# Nanobody substitutions against an XRE family regulator

The target was a DNA-binding XRE family transcriptional regulator from Bacillales, possibly a single domain of the full protein. Its site comprised a mostly helical stretch carrying glutamates and hydrophobic residues, and a second stretch carrying polar and basic side chains.

Target sequence: MGLTLKQARQLAGLTQKEVAEVLGVHTHTYMKWERNPEEMSVGTAKQFSRIVKVEVNEIFFEDQSNLIRQNGGEQYVG

Starting nanobody: QVKLEESGGGLVQAGGSLRLSCAASGSTSRIFLMGWFRQAPGKEREFVADILLVRDRTYYADSVKGRFTIYRDNYKNTVYLQMNSLKPEDTAVYYCNALVAGTLADYWGQGTQVTVSS

Predicted starting complex, target first:
Amino acid sequence: MGLTLKQARQLAGLTQKEVAEVLGVHTHTYMKWERNPEEMSVGTAKQFSRIVKVEVNEIFFEDQSNLIRQNGGEQYVG
Amino acid sequence: QVKLEESGGGLVQAGGSLRLSCAASGSTSRIFLMGWFRQAPGKEREFVADILLVRDRTYYADSVKGRFTIYRDNYKNTVYLQMNSLKPEDTAVYYCNALVAGTLADYWGQGTQVTVSS
């Protein structure tokens, strides 16, 4: 089961500001990564993983805009 | 730019206790995670415990939970590992590790030997 950046952060009990501070970026930059996680570098993702205590392979780094909407039973188009 | 110096290792009987210290010096203001790994002869280095400095959030390997406690000194860039109820299996070189915000660099100490006799 995979977690989004937001879910992993929330499970770790950290605010976006706290994560941004630890990663050495502006809060706005980190907030953008929660929406577009593919923009996060591999190195930053590894540091994030160590902060939130979730293995890198358990975190979804996919663009959240491609997730299937739950309203209306839309299906993933292959 | 960050130097880590471990101390507190030694020889102790099974069931005994030791406290390891790791003092960070140099460009320490952006350290966000400090912790301990250990390596027994012929084995790979394994995670023991760490502490996230922004919240003092601690995390432990299953093999040491309930026996080891990691904490820090609020006045120094020093992290401690209190090791209680030591077992021969805890025998290893213990290494301090630190992560610095905004870089990908891991920093390691030179290690301190812990030997637990039966």

All structures and binding outcomes here were computed, not measured. Residues are numbered sequentially along each chain, without an antibody numbering scheme. Each step modified the working design, the best so far, and was compared with it. Initially this was the starting nanobody, which had no reliable bound model.

## 1. R55K and Y59H

Predicted binding fell after R55K and Y59H. These CDR2 substitutions kept one positive charge and shrank an aromatic ring. Neither parent nor variant docked reliably, so contacts offered no explanation.

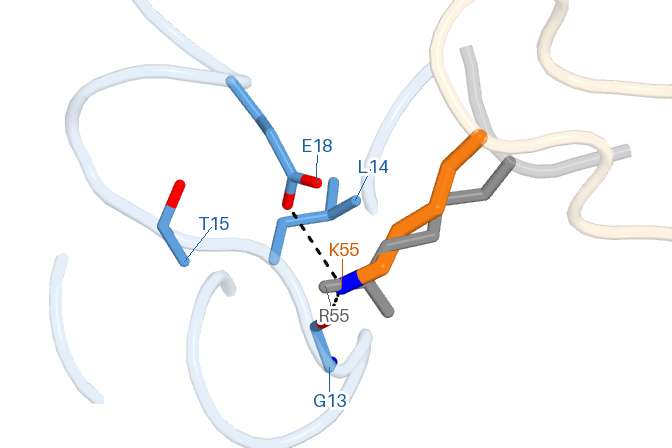
R55K beside target G13, L14, T15 and E18, with the old side chain gray, the new one orange and target residues blue. Throughout, dashed lines are the polar contacts of just the one model drawn; the description keeps to bonds found in a majority of the models.

## 2. R57V and V100Q

The variant with R57V and V100Q showed a loss in predicted affinity. It removed a CDR2 charge and made CDR3 more polar, but its placement was too uncertain to reveal which mattered.

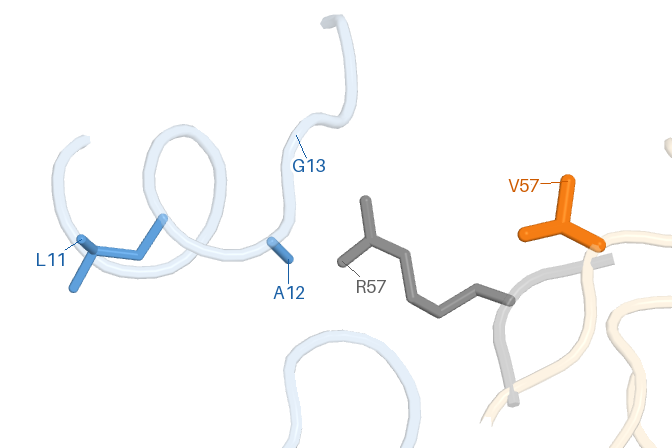
R57V with target L11, A12 and G13.

## 3. N97Y

With N97Y, the binder was expected to bind more loosely. A bulky ring replaced a small CDR3 amide, again without a dependable model to interpret.

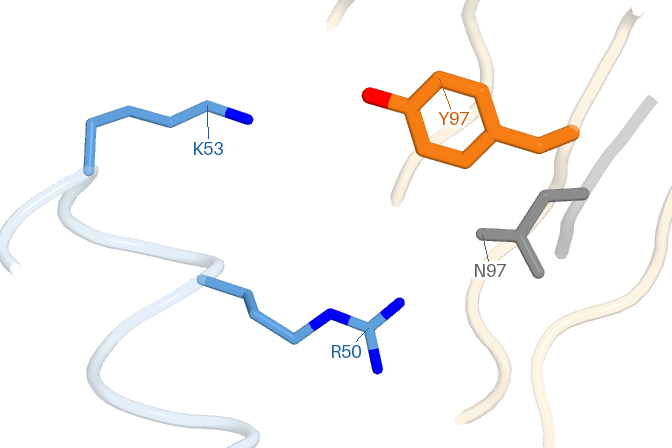
N97Y with target R50 and K53.

## 4. R55K and R57I

R55K and R57I together left predicted binding about as it was. CDR2 lost one positive charge, and the binding position remained unresolved. The starting nanobody stayed the working design.

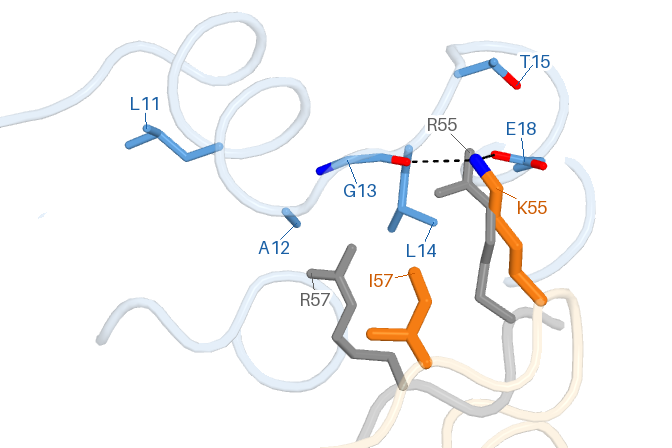
R55K and R57I with target L11 through T15 and E18.

## 5. R55K

For this binder, R55K alone was roughly neutral in the predictions. Contacts could now be read: the lysine hydrogen-bonded to the backbone of target G13, and lay against target E18 in a salt bridge. The substitution was not kept. Its neutrality suggested that Y59H had contributed to the loss in step 1.

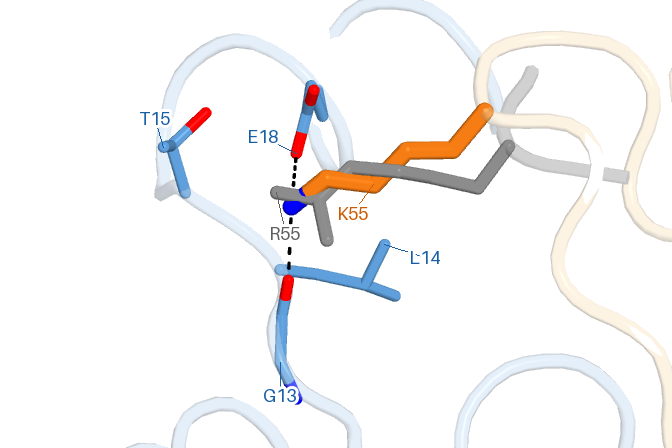
R55K with target G13, L14, T15 and E18.

## 6. V54I and L104E

With V54I and L104E, the binder ended up binding better in the model. Where the parent had no settled position, I54 in CDR2 now rested against target E18 and V22. E104 in CDR3 hydrogen-bonded to target S41 and lay against G43.

The extra carbon of isoleucine may have improved nonpolar contact, while glutamate could accept a hydrogen bond that leucine could not. Neither was tried alone, so the credit was shared. Both entered the working design.

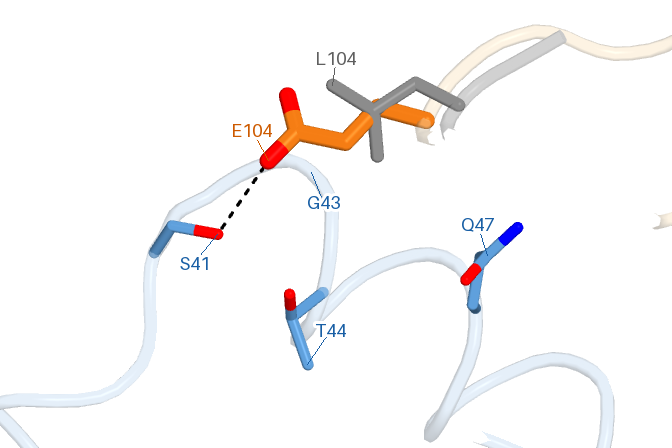
L104E with target S41, G43, T44 and Q47.

## 7. F32L

Predicted binding dropped sharply after F32L. The CDR1 phenylalanine had touched target V22, Q47 and I51, spanning both stretches of the site, and the variant no longer docked reliably. Leucine probably covered less of that surface and offered no polar interaction in return.

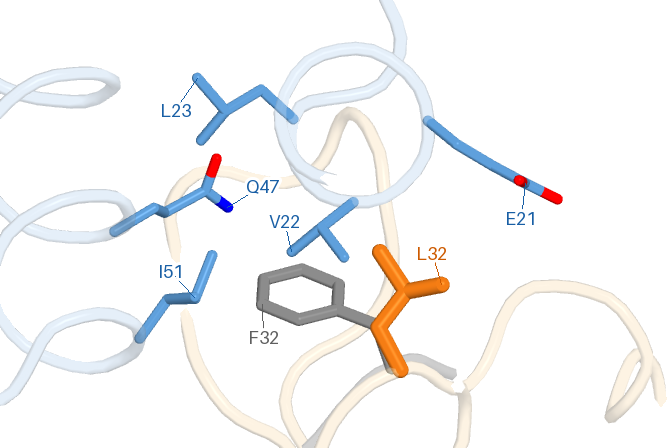
F32L with target E21, V22, L23, Q47 and I51.

## 8. D50Y and R55Y

The variant with D50Y and R55Y showed a large loss in computed affinity and had no trustworthy placement. In CDR2, D50 had formed a salt bridge with target K53. R55 had formed another with target E18, touched L14 and hydrogen-bonded to the G13 backbone. Neutral tyrosines could replace neither charge pair, a likely reason for the loss.

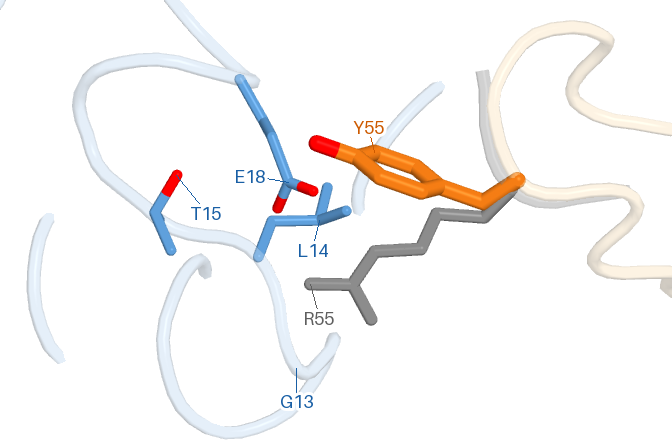
R55Y, laid onto the earlier design's pose, with target G13, L14, T15 and E18.

## 9. R30K and D50Y

With R30K and D50Y, the binder was predicted to bind far more loosely, and its position became uncertain. R30 in CDR1 had only grazed target G24, and lysine preserved its charge. Losing the salt bridge from D50 to target K53 was the likelier cause, as in step 8, although D50Y was never isolated.

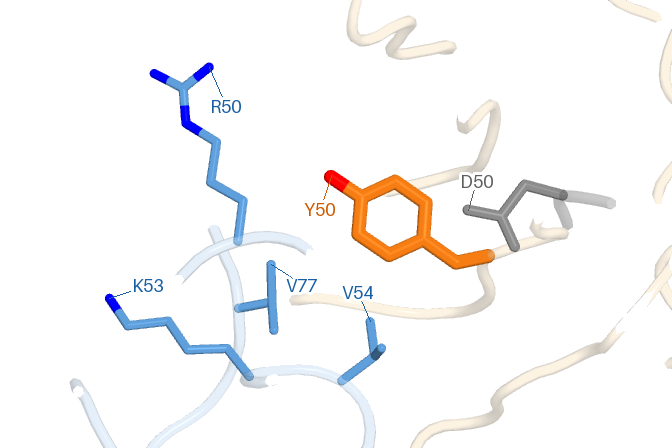
D50Y with target R50, K53, V54 and V77.

## 10. L99V

L99V weakened predicted binding. The CDR3 leucine had leaned against target R50, and the valine variant gave no reliable complex. A side chain one carbon smaller may have reached the arginine less well.

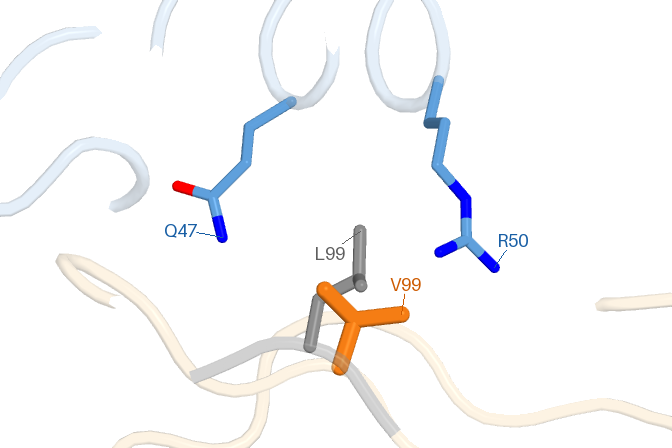
L99V with target Q47 and R50.

## 11. R57T

R57T was approximately neutral for modelled binding. The CDR2 arginine had touched target A12 and hydrogen-bonded to its backbone, whereas threonine made no lasting contact. Meanwhile binder D50 gained a salt bridge with target R50. The A12 contact therefore seemed dispensable, or was offset by that gain. The working design kept R57.

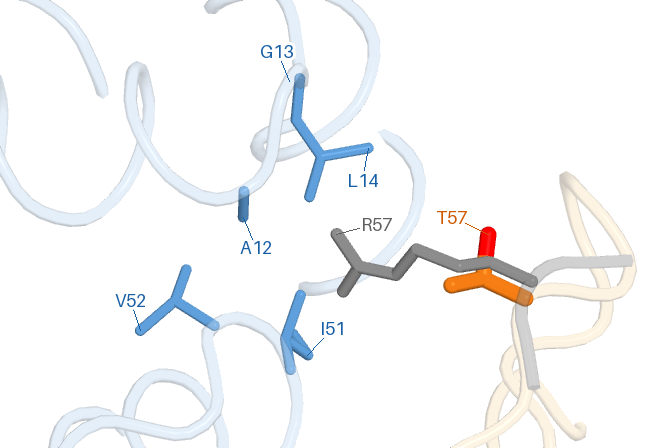
R57T with target A12, G13, L14, I51 and V52.

## 12. I54K and T103L

With I54K and T103L, the binder came out worse in predicted binding, with no dependable docking. I54 had covered target E18 and V22, and T103 in CDR3 had hydrogen-bonded through its backbone to target Q47. Lysine might have suited the valine surface poorly despite the nearby glutamate, or leucine might have disturbed the loop. The two effects could not be separated.

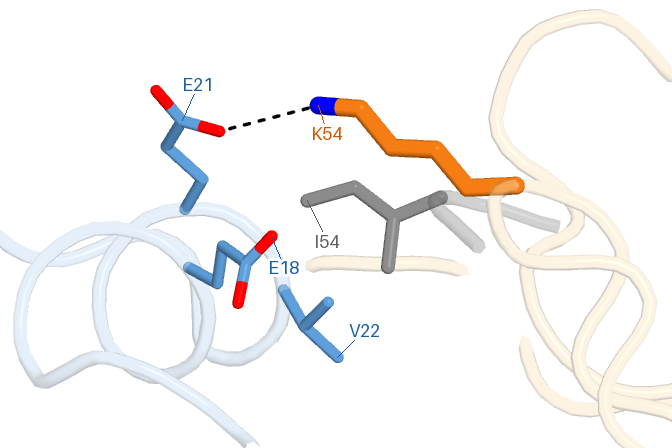
I54K with target E18, E21 and V22.

## 13. L99I

Predicted binding improved after L99I. Isoleucine retained leucine's contact with target R50 and added Q47. Elsewhere, binder D50 gained a salt bridge with target R50, and binder E104 a hydrogen bond to target T44. Binder F32 left target Q47 and I51 and picked up E21.

Valine shares isoleucine's branching near the backbone but had fared worse, so the benefit probably required that shape together with leucine's size. L99I joined the working design.

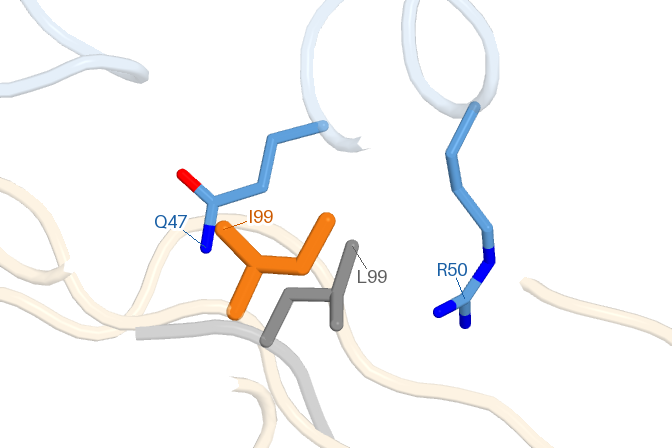
L99I with target Q47 and R50.

## 14. G102R and E104N

The variant with G102R and E104N showed a large loss in predicted affinity and could not be placed reliably. G102 in CDR3 had made a backbone-to-backbone hydrogen bond with target L23. E104 had hydrogen-bonded to target S41 and T44 while touching G43. Arginine may have crowded the close backbone approach, and the shorter, neutral asparagine may have missed the hydroxyls. Either could have been responsible.

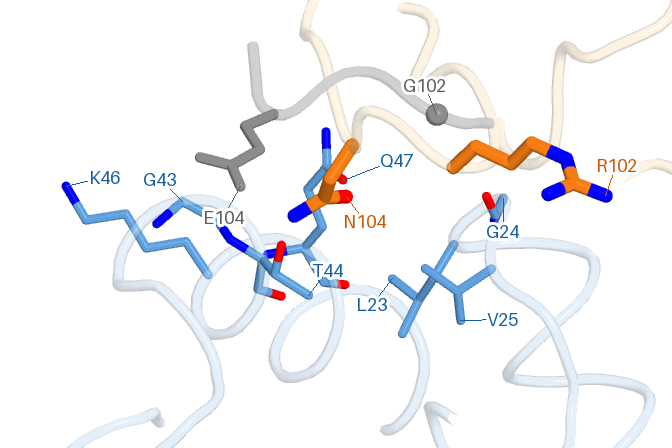
G102R and E104N, laid onto the earlier design's pose, with target L23, G24, V25, G43, T44, K46 and Q47.

## 15. F32K

With F32K, the binder was predicted to bind far more tightly. Phenylalanine had rested against target E21 and V22. Lysine kept the V22 contact and formed a salt bridge with E21. Binder L33 also gained contact with target I51, while binder E104 lost its hydrogen bond to target T44.

Lysine plausibly suited this mixed surface by offering carbons to the valine and a charge to the glutamate. Leucine, tried on an earlier design in step 7, had offered only the carbons. F32K was carried forward.

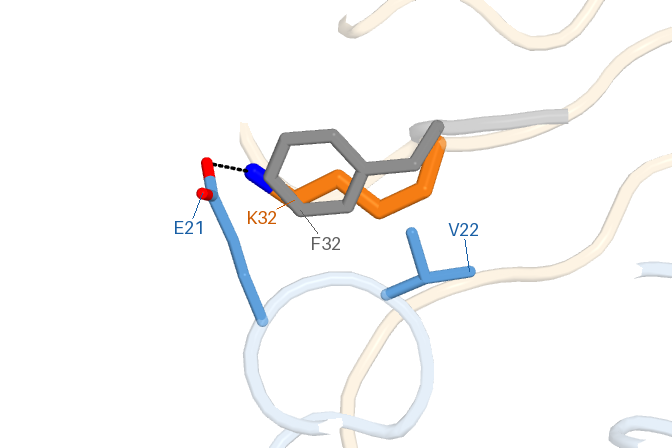
F32K with target E21 and V22.

## 16. I99D and A101L

I99D and A101L together greatly weakened predicted binding, leaving no reliable complex. I99 had lain against target Q47 and R50, while A101 in CDR3 had only brushed target E21 through G24. Aspartate gave up nonpolar bulk, and leucine may have been too large so close to the target. The pair left the cause unresolved, but placing an acid near target R50 had not been enough.

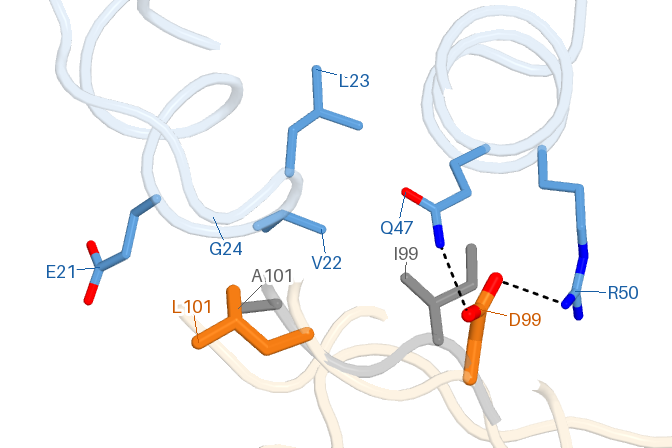
I99D and A101L with target E21, V22, L23, G24, Q47 and R50.

## The resulting design

The best design came from step 15 and carried F32K, V54I, L99I and L104E. It was predicted to bind far better than the starting nanobody, with a confidently modelled interface.

Final nanobody: QVKLEESGGGLVQAGGSLRLSCAASGSTSRIKLMGWFRQAPGKEREFVADILLIRDRTYYADSVKGRFTIYRDNYKNTVYLQMNSLKPEDTAVYYCNAIVAGTEADYWGQGTQVTVSS

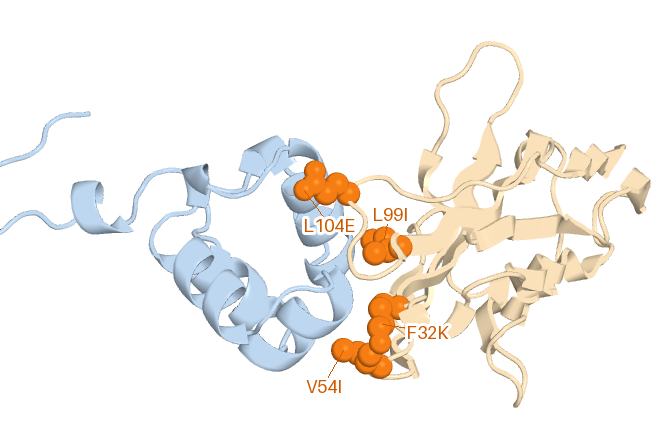
The final complex, with the target pale blue, the binder pale orange and side chains that differ from the start as orange spheres.

## What the predictions favored

On the target's acidic stretch, the predictions favored positive charges beside hydrophobic packing. Binder K32 paired with target E21, and binder R55 with target E18, where lysine had also been tolerated in the starting design. Binder L52 and I54 covered target V22, with L52 also reaching L14.

On the basic stretch, they favored acids alongside bulky nonpolar residues. Binder D50 bridged target R50 and K53, and binder D106 engaged target Q47 and R50. Binder L33, F37 and I99 surrounded target R50, N97 hydrogen-bonded to it, and Y59 lay against target K53. Isoleucine was the best residue tried at binder position 99.

CDR3 added backbone hydrogen bonds from G102 to target L23 and from T103 to target Q47, plus a side-chain bond from E104 to target S41. Binder R57 appeared replaceable.

The predictions argued against binder F32L, N97Y and L99V individually. With less certainty, because the substitutions came in pairs, they also disfavored removing the charges at binder 50, 55 and 104, adding charge at 54 or 99, replacing Y59, and enlarging 101 or 102.